Mutating a minibinder against a C-GCAxxG-C-C family protein

The target was a C-GCAxxG-C-C family protein from Merdibacter.

Target sequence: MNTNTMATLKEKAAEYYMDGYNCAECILHAANEQWQLGLSEADMRLVSGFGAGMQCGDICGALAASVCVISRKIVRTKAHDCPALQPLVQQMISAFEQAAQARTCARIRPRAFNETTRCLTTVETAADILEQLMHAQEEMDALM

Starting binder sequence: MKKFGEMSPEEQRKLRQAILSAVLAAALALIKDGNLSSEERREIIRRELREYIRENGLEKVFKN

The predicted pose of the binder on its target:
């Protein structure tokens, strides 16, 4: 089975986003394809409510879904049994906040929103960070 | 000079955080060009990780 290893997570997420998925959904769909996470369509609908900052301008939906992807990839049973979880999530949020200059939809949107592409650049930022973070986690685990 | 597995959970968490912070920052700075494939971007991470380990004298920490 040939996965598209040339396409970045950013490119996959952008395709889903422009196909009508919201900022959280596109991240999860792209990650499911990229890393064969085994999520059903019903599973992926769990993040639909994260769009538009949990529908009220709160935490960015692309960021929230990225945290979901991290959890899906590394938590085997429960969070307290996964010591890598905290540093990974903290780094995801820190890198995203530095790049987007905020972590909530309400604060990001005035700067990043485009009438044609909506919040595409925000989605792309989250996807780029998430992909590189997961690459780093995988390479670090190989050193163990 | 402890190996990673011999470190306390707190020491492991702090070392993971330090490595992730430095390597991710360096890799993202190098991956501004949209022409790199996902595999090429991963190779940059691998290179940056190896350089971090060498520059910080961590070879014995992660040697099997």

Every structure and binding effect described here was computed, and none was measured.

1. With the binder mutations Gln17Tyr and Leu20Thr, the predicted interface was about as good as that of the parent sequence, here the starting design, which was kept. On the binder's first helix, Tyr17 retained glutamine's contact with target Pro87 and also reached Gln91. Leu20 had rested against target Pro87, Leu88 and Met140, whereas the smaller Thr20 met only Gln91. A gain at one position may have offset a loss at the other.

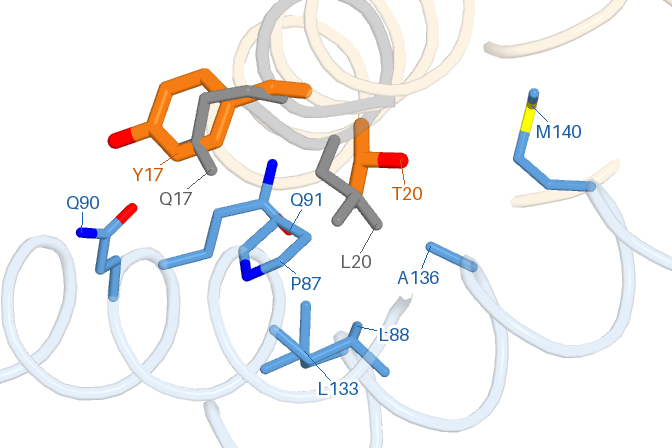
Leu20Thr and Gln17Tyr near target Pro87, Leu88, Gln91 and Met140, with old side chains in gray, new ones in orange and target residues in blue. Throughout, dashed lines are the polar contacts of just the one model drawn; only those that persist from model to model count as bonds in the text.

2. Bearing Arg13Gly and Arg16His, the binder was predicted to bind the target less strongly, and the mutant was dropped. Gly13 lost arginine's contact with target Pro87. His16 still lay against target Ala84, Pro87 and Met140 and added a hydrogen bond to Gln137. Glycine also tends to destabilize helices, which may have mattered here in the first helix, but neither mutation was tested alone.

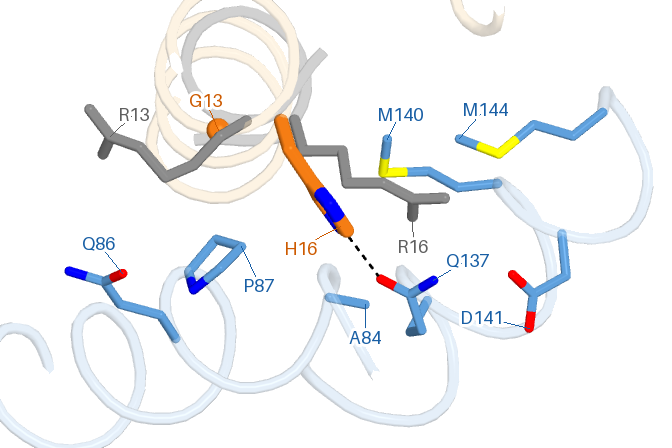
Arg16His and Arg13Gly with target Ala84, Pro87, Gln137 and Met140.

3. Carrying Leu24Met, Arg41Val and Arg46Thr, the binder was expected to bind much like the parent sequence, which stayed in place. Met24 touched the same target residues as leucine: Gln91, Gln132 and Leu133. On the binder's second helix, Val41 gave up a salt bridge to target Asp128 and lay against Gln132, while Thr46 traded a salt bridge to target Glu139 for a hydrogen bond to His135. Neither bridge therefore appeared essential.

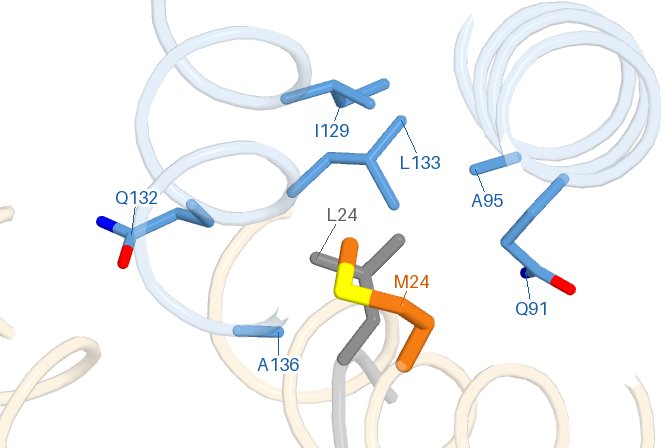
Leu24Met among target Gln91, Gln132 and Leu133.

4. For the Gln17Tyr and Arg41Gln mutant, predicted affinity was similar to that of the parent sequence, so nothing was carried forward. Tyr17 spread across target Pro87, Gln90 and Gln91. Arg41 had paired with target Asp128 but also sat near the positively charged Lys10. Neutral Gln41 shed both the attraction and the repulsion, which may have roughly cancelled, and formed a hydrogen bond with target Gln132.

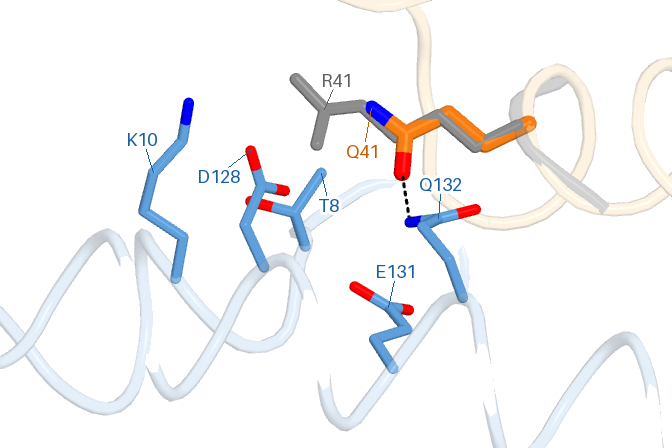
Arg41Gln beside target Lys10, Asp128 and Gln132.

5. The modelled interface for Leu24Tyr, Ile31His and Ser38Val was far worse than that of the parent sequence, and the mutant was discarded. Bulky Tyr24 left target Gln91 and reached Ala95 and Ile129, while His31 added a hydrogen bond to target Gln132. Ser38, on the second helix, had hydrogen-bonded to target Gln34, Glu131 and the backbone of Met6. Val38, which has no hydroxyl, merely rested against target Thr8. Losing that polar anchor was a plausible cause, as was crowding by the tyrosine.

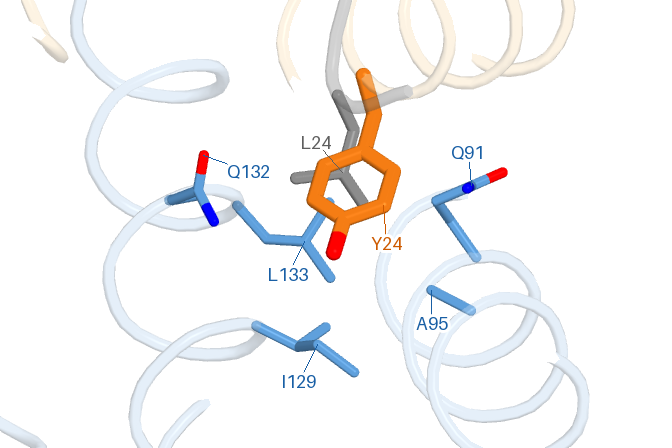
Leu24Tyr among target Gln91, Ala95, Ile129, Gln132 and Leu133.

6. Bearing Ile19Val and Arg42Ala, the binder was predicted to bind much less strongly, and the parent sequence was retained. The mutant could not be placed reliably on the target, so its contacts were unknown. In the parent, Ile19 on the first helix touched target Met140, and Arg42 on the second lay against target His135 and formed salt bridges with Glu138 and Glu139. Alanine could supply neither the reach nor the charge for that acidic pair, though the shortening at position 19 may also have contributed.

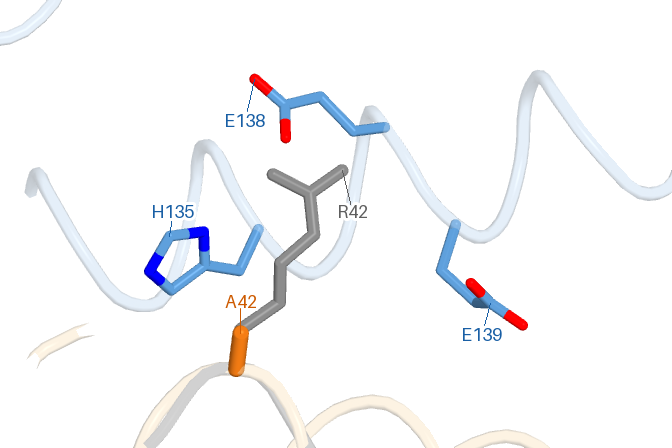
Arg42Ala opposite target His135, Glu138 and Glu139.

7. Carrying Gln17Tyr, Leu24Val and Arg41Gln, the binder was predicted to bind better than the parent sequence, and it became the new parent. Tyr17 again covered target Pro87, Gln90 and Gln91, and Gln41 hydrogen-bonded to target Gln132. Val24 let go of target Gln91 but kept Gln132 and Leu133. This mutant differed from mutant 4 only by Leu24Val, so the valine made the difference in this background. Its smaller side chain may have let the first helix settle more snugly, since binder Leu28 now also reached target Asp128.

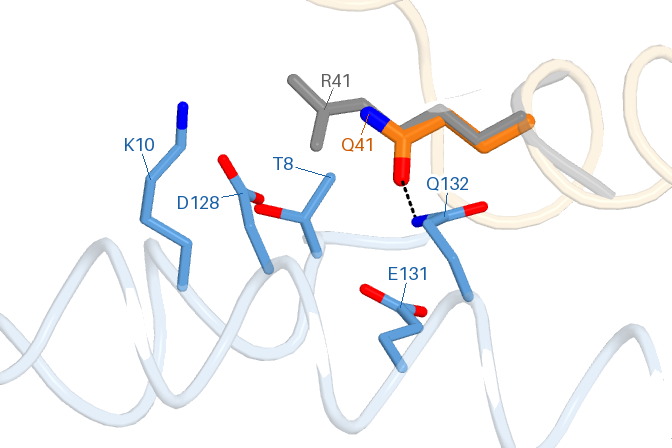
Arg41Gln with target Thr8, Lys10, Asp128 and Gln132.

8. For the Leu20Asn and Ser38Ile mutant, computed affinity was far lower than that of the parent sequence, which was kept. Leu20 had covered a hydrophobic patch formed by target Leu88, Leu133, Ala136 and Met140, of which polar Asn20 touched only Leu133. Ile38 lay along target Met6, Ala7 and Thr8 but lost serine's hydrogen bonds, including those to Gln34 and Glu131. Each mutation seemed a chemical mismatch, one polar in a greasy site and the other greasy in a polar site.

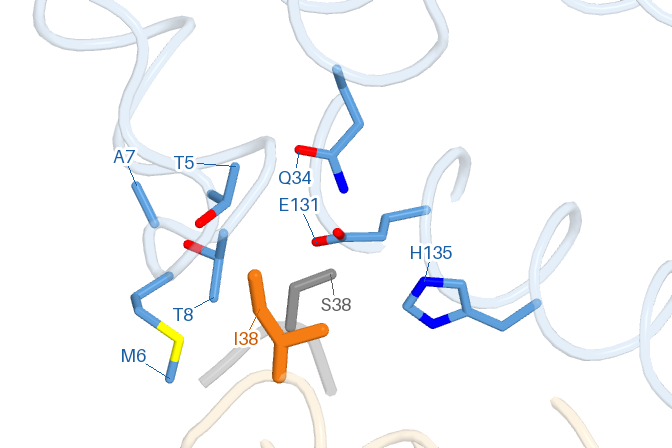
Ser38Ile near target Met6, Ala7, Thr8, Gln34 and Glu131.

9. The predicted interface for Ala25Lys and Ile45Val was better than that of the parent sequence, and both mutations were carried forward. Position 25, on the first helix, made no lasting contact with the target as either alanine or lysine. On the second helix, Val45 kept isoleucine's contacts with target Gln132, His135 and Ala136 and lost the one with Glu139. The contacts did not explain the gain, and neither mutation could be credited alone.

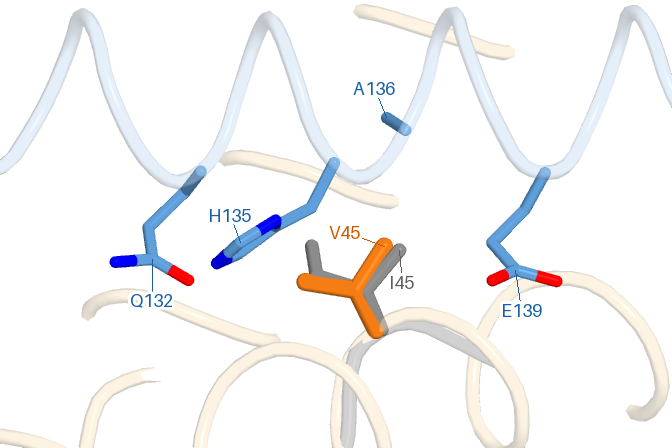
Ile45Val against target Gln132, His135, Ala136 and Glu139.

10. Bearing Leu28Tyr, Arg42Ile and Val45Tyr, the binder was expected to bind far less strongly, and the mutant was set aside. No dependable model of the complex emerged. In the parent sequence, Leu28 lay against target Asp128, Ile129 and Gln132, and Val45 sat close on the same target helix at Ala136. Two aromatic rings may have been too bulky there, and Ile42 could not have replaced arginine's salt bridges to target Glu138 and Glu139.

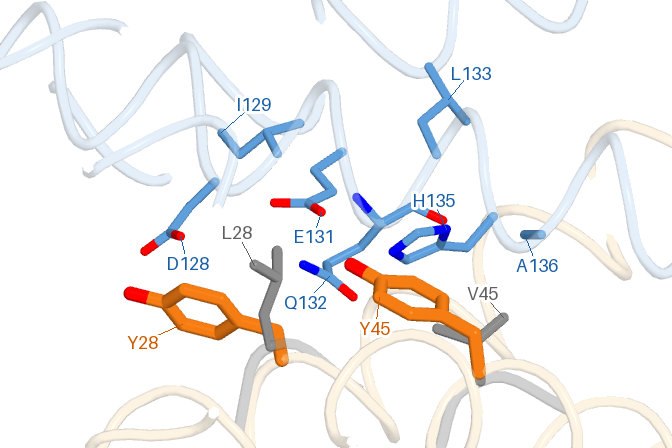
Leu28Tyr and Val45Tyr laid onto the parent's pose, near target Asp128, Ile129, Gln132, His135 and Ala136.

11. Carrying Phe4Asn, Leu20Trp and Ser37Thr, the binder was predicted to bind far worse than the parent sequence, which remained. Its position on the target was again uncertain. The parent's loop residues Phe4 and Ser37 touched target Met144 and Met6, respectively, while Leu20 nestled among target Leu88, Gln91, Leu133, Ala136 and Met140. Tryptophan is hydrophobic but may have overfilled that site, and asparagine was probably a poor partner for a methionine.

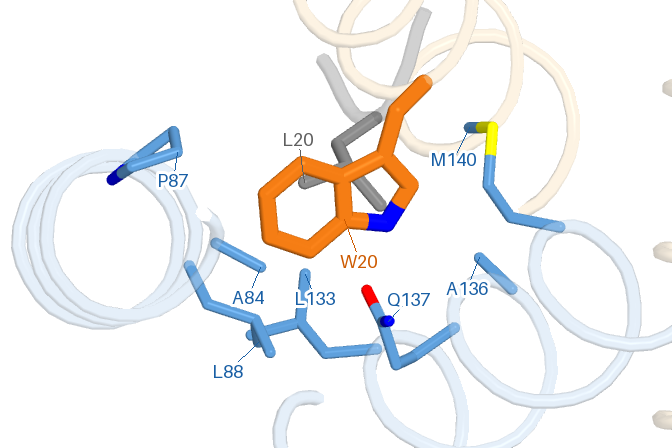
Leu20Trp with target Leu88, Leu133, Ala136 and Met140.

12. For the Arg13Lys, Tyr17Leu and Arg42Phe mutant, predicted affinity was lower than that of the parent sequence, and it was not kept. Lys13 only grazed the target where arginine had hydrogen-bonded to Gln86. Leu17 held target Pro87 and Gln91 but missed Gln90. Phe42 preserved the contacts with target His135 and Glu138 but could form no salt bridges. New bridges from binder Arg16 to target Asp141 and from binder Arg50 to target Glu139 apparently did not compensate.

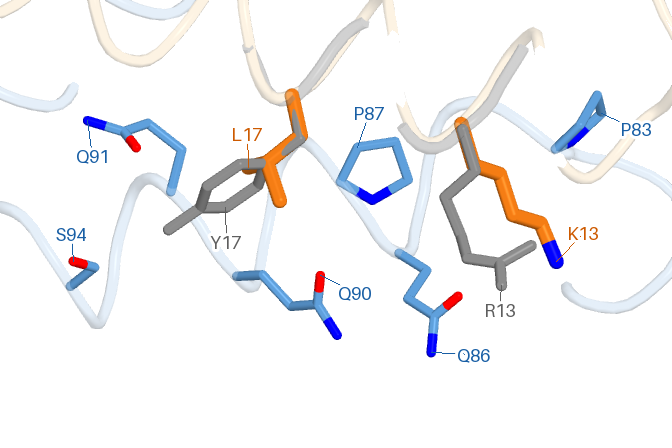
Tyr17Leu and Arg13Lys near target Gln86, Pro87, Gln90 and Gln91.

13. The computed interface for Arg16Lys, Leu20Ser and Val45Thr was worse than that of the parent sequence, so the parent stood. Lys16 left target Ala84, Pro87 and Met140 for a salt bridge with Asp141 and a contact with Met144. Ser20 hydrogen-bonded to target Gln91 and Gln137 but lost Leu88, Leu133 and Ala136. Thr45 turned valine's packing against target Gln132 into a hydrogen bond. The pattern suggested that added polar bonds were a poor exchange for buried nonpolar surface.

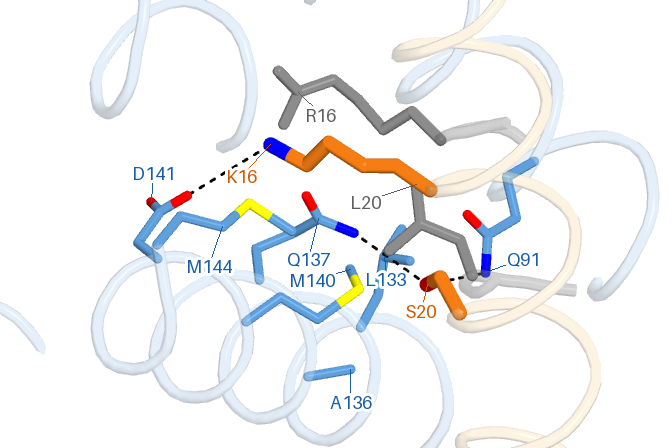
Leu20Ser and Arg16Lys with target Gln91, Leu133, Gln137, Met140 and Asp141.

14. Bearing Phe4Tyr and Leu20Thr, the binder was predicted to bind less strongly, and the mutant was dropped. Tyr4 met target Met144 as phenylalanine had. Thr20 kept only target Gln91 and left the hydrophobic patch, and binder Arg16 slipped off target Ala84 and Pro87. The threonine was the likelier cause. It had been tolerated in mutant 1, but there it arrived together with Tyr17, whose added contacts may have masked its cost.

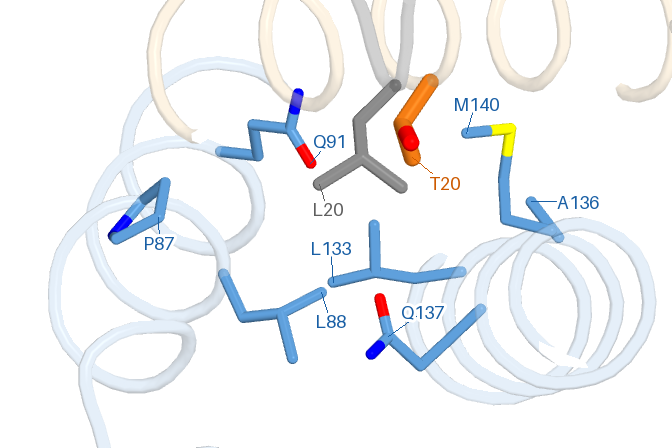
Leu20Thr among target Leu88, Gln91, Leu133, Ala136 and Met140.

15. Carrying Arg16His, Glu39Ala and Gln41Lys, the binder was expected to bind worse than the parent sequence, which was retained. As in mutant 2, His16 kept arginine's packing and hydrogen-bonded to target Gln137. Ala39, on the second helix, lost only a glancing contact with target Thr5. Lys41 replaced the hydrogen bond to target Gln132 with packing and restored the salt bridge to Asp128, along with the like charge near Lys10. The contacts pointed to no clear cause.

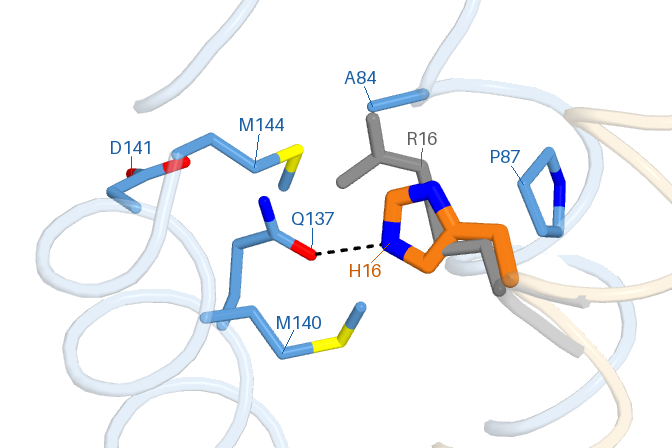
Arg16His near target Ala84, Pro87, Gln137 and Met140.

16. For the Arg16Val, Ile19Asp and Ile31Phe mutant, modelled affinity was far lower than that of the parent sequence, and it was discarded. No reliable binding arrangement was found. In the parent, Arg16 and Ile19 both leaned on target Met140, and Ile31 touched target Gln132. Valine probably lacked arginine's reach, aspartate would have put a charge against a nonpolar side chain, and phenylalanine may have crowded its site.

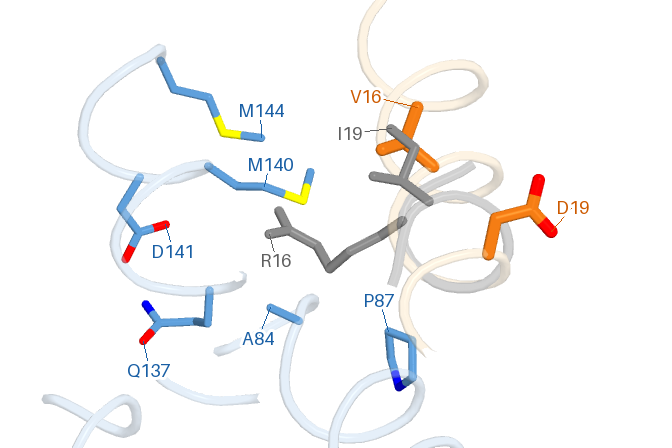
Arg16Val and Ile19Asp with target Ala84, Pro87 and Met140.

17. The predicted interface for Leu28Ser, Ile53Lys and Phe62Leu was about equal to that of the parent sequence, which stayed unchanged. Ser28 exchanged packing against target Asp128, Ile129 and Gln132 for a hydrogen bond to Gln132. Lys53, on the second helix, only brushed target Leu143, as isoleucine had. Leu62, on the third, kept target Met144 and added Leu143. These positions seemed to leave some freedom, at least in this combination.

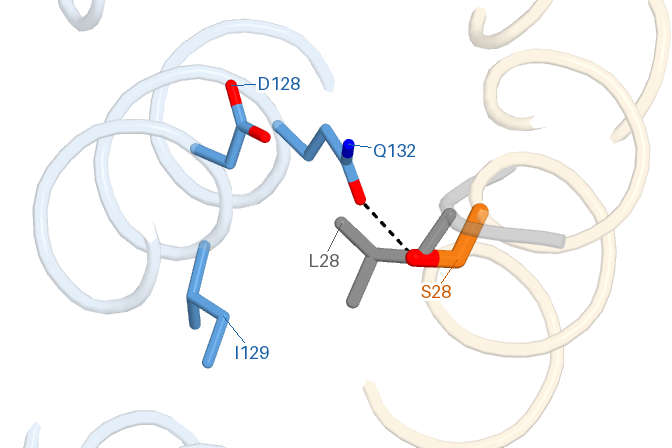
Leu28Ser beside target Asp128, Ile129 and Gln132.

18. Bearing Phe4Ile, Ile19Thr and Gln41Ala, the binder was predicted to bind much less strongly, and the parent sequence was kept. The mutant could not be positioned with confidence. The mutations altered the residues touching target Met144 and Met140 and removed the side chain that hydrogen-bonded to target Gln132. Since position 41 had earlier tolerated valine, Ile19Thr or Phe4Ile seemed the likelier cause. Every replacement of Ile19 had come with an uncertain complex, although none was tested alone.

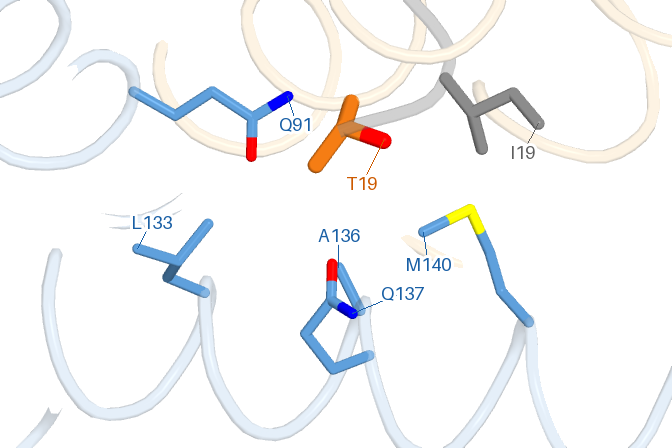
Ile19Thr near target Leu133, Ala136 and Met140.

The best design overall was mutant 9, which carried Gln17Tyr, Leu24Val, Ala25Lys, Arg41Gln and Ile45Val. It was predicted to bind better than the starting design, and its interface was modelled with confidence.

Final binder sequence: MKKFGEMSPEEQRKLRYAILSAVVKAALALIKDGNLSSEEQREIVRRELREYIRENGLEKVFKN

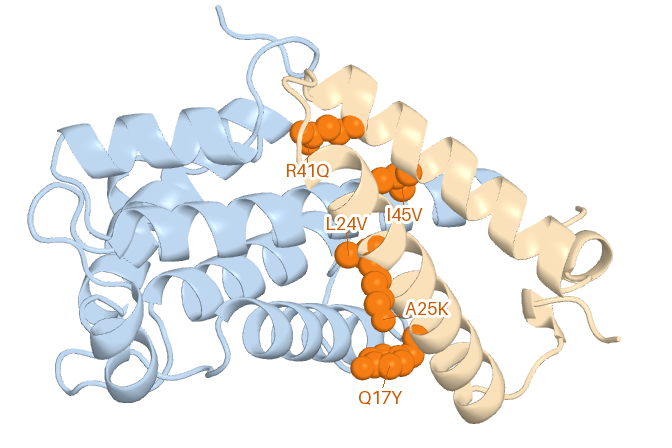
The whole final complex, with the target in pale blue, the binder in pale orange and the side chains that differ from the start as orange spheres.

Because the mutations came in groups, most preferences were inferred from recurring patterns. The predictions favored medium-sized hydrophobic side chains at the center of the interface: binder Leu20 on target Leu88, Leu133, Ala136 and Met140, with binder Ile19 also against Met140. They favored compact valines at binder positions 24 and 45, facing the target helix that carries Gln132 and Ala136. The evidence was most direct for Val24, which was accompanied by binder Tyr17 over target Pro87, Gln90 and Gln91, and by neutral binder Gln41 at target Gln132.

Around this center, the predictions favored keeping binder Ser38 for its hydrogen bonds to target Gln34 and Glu131, and binder Arg42 for its salt bridges to target Glu138 and Glu139. Mutants that replaced binder Phe4, Arg13 or Arg16 also all fared worse. The changes to avoid, as far as the predictions went, were polar residues at binder positions 19 and 20, bulky rings at 20, 24, 28, 31 and 45, branched hydrophobic residues at 38, and loss of the positive charge at 42.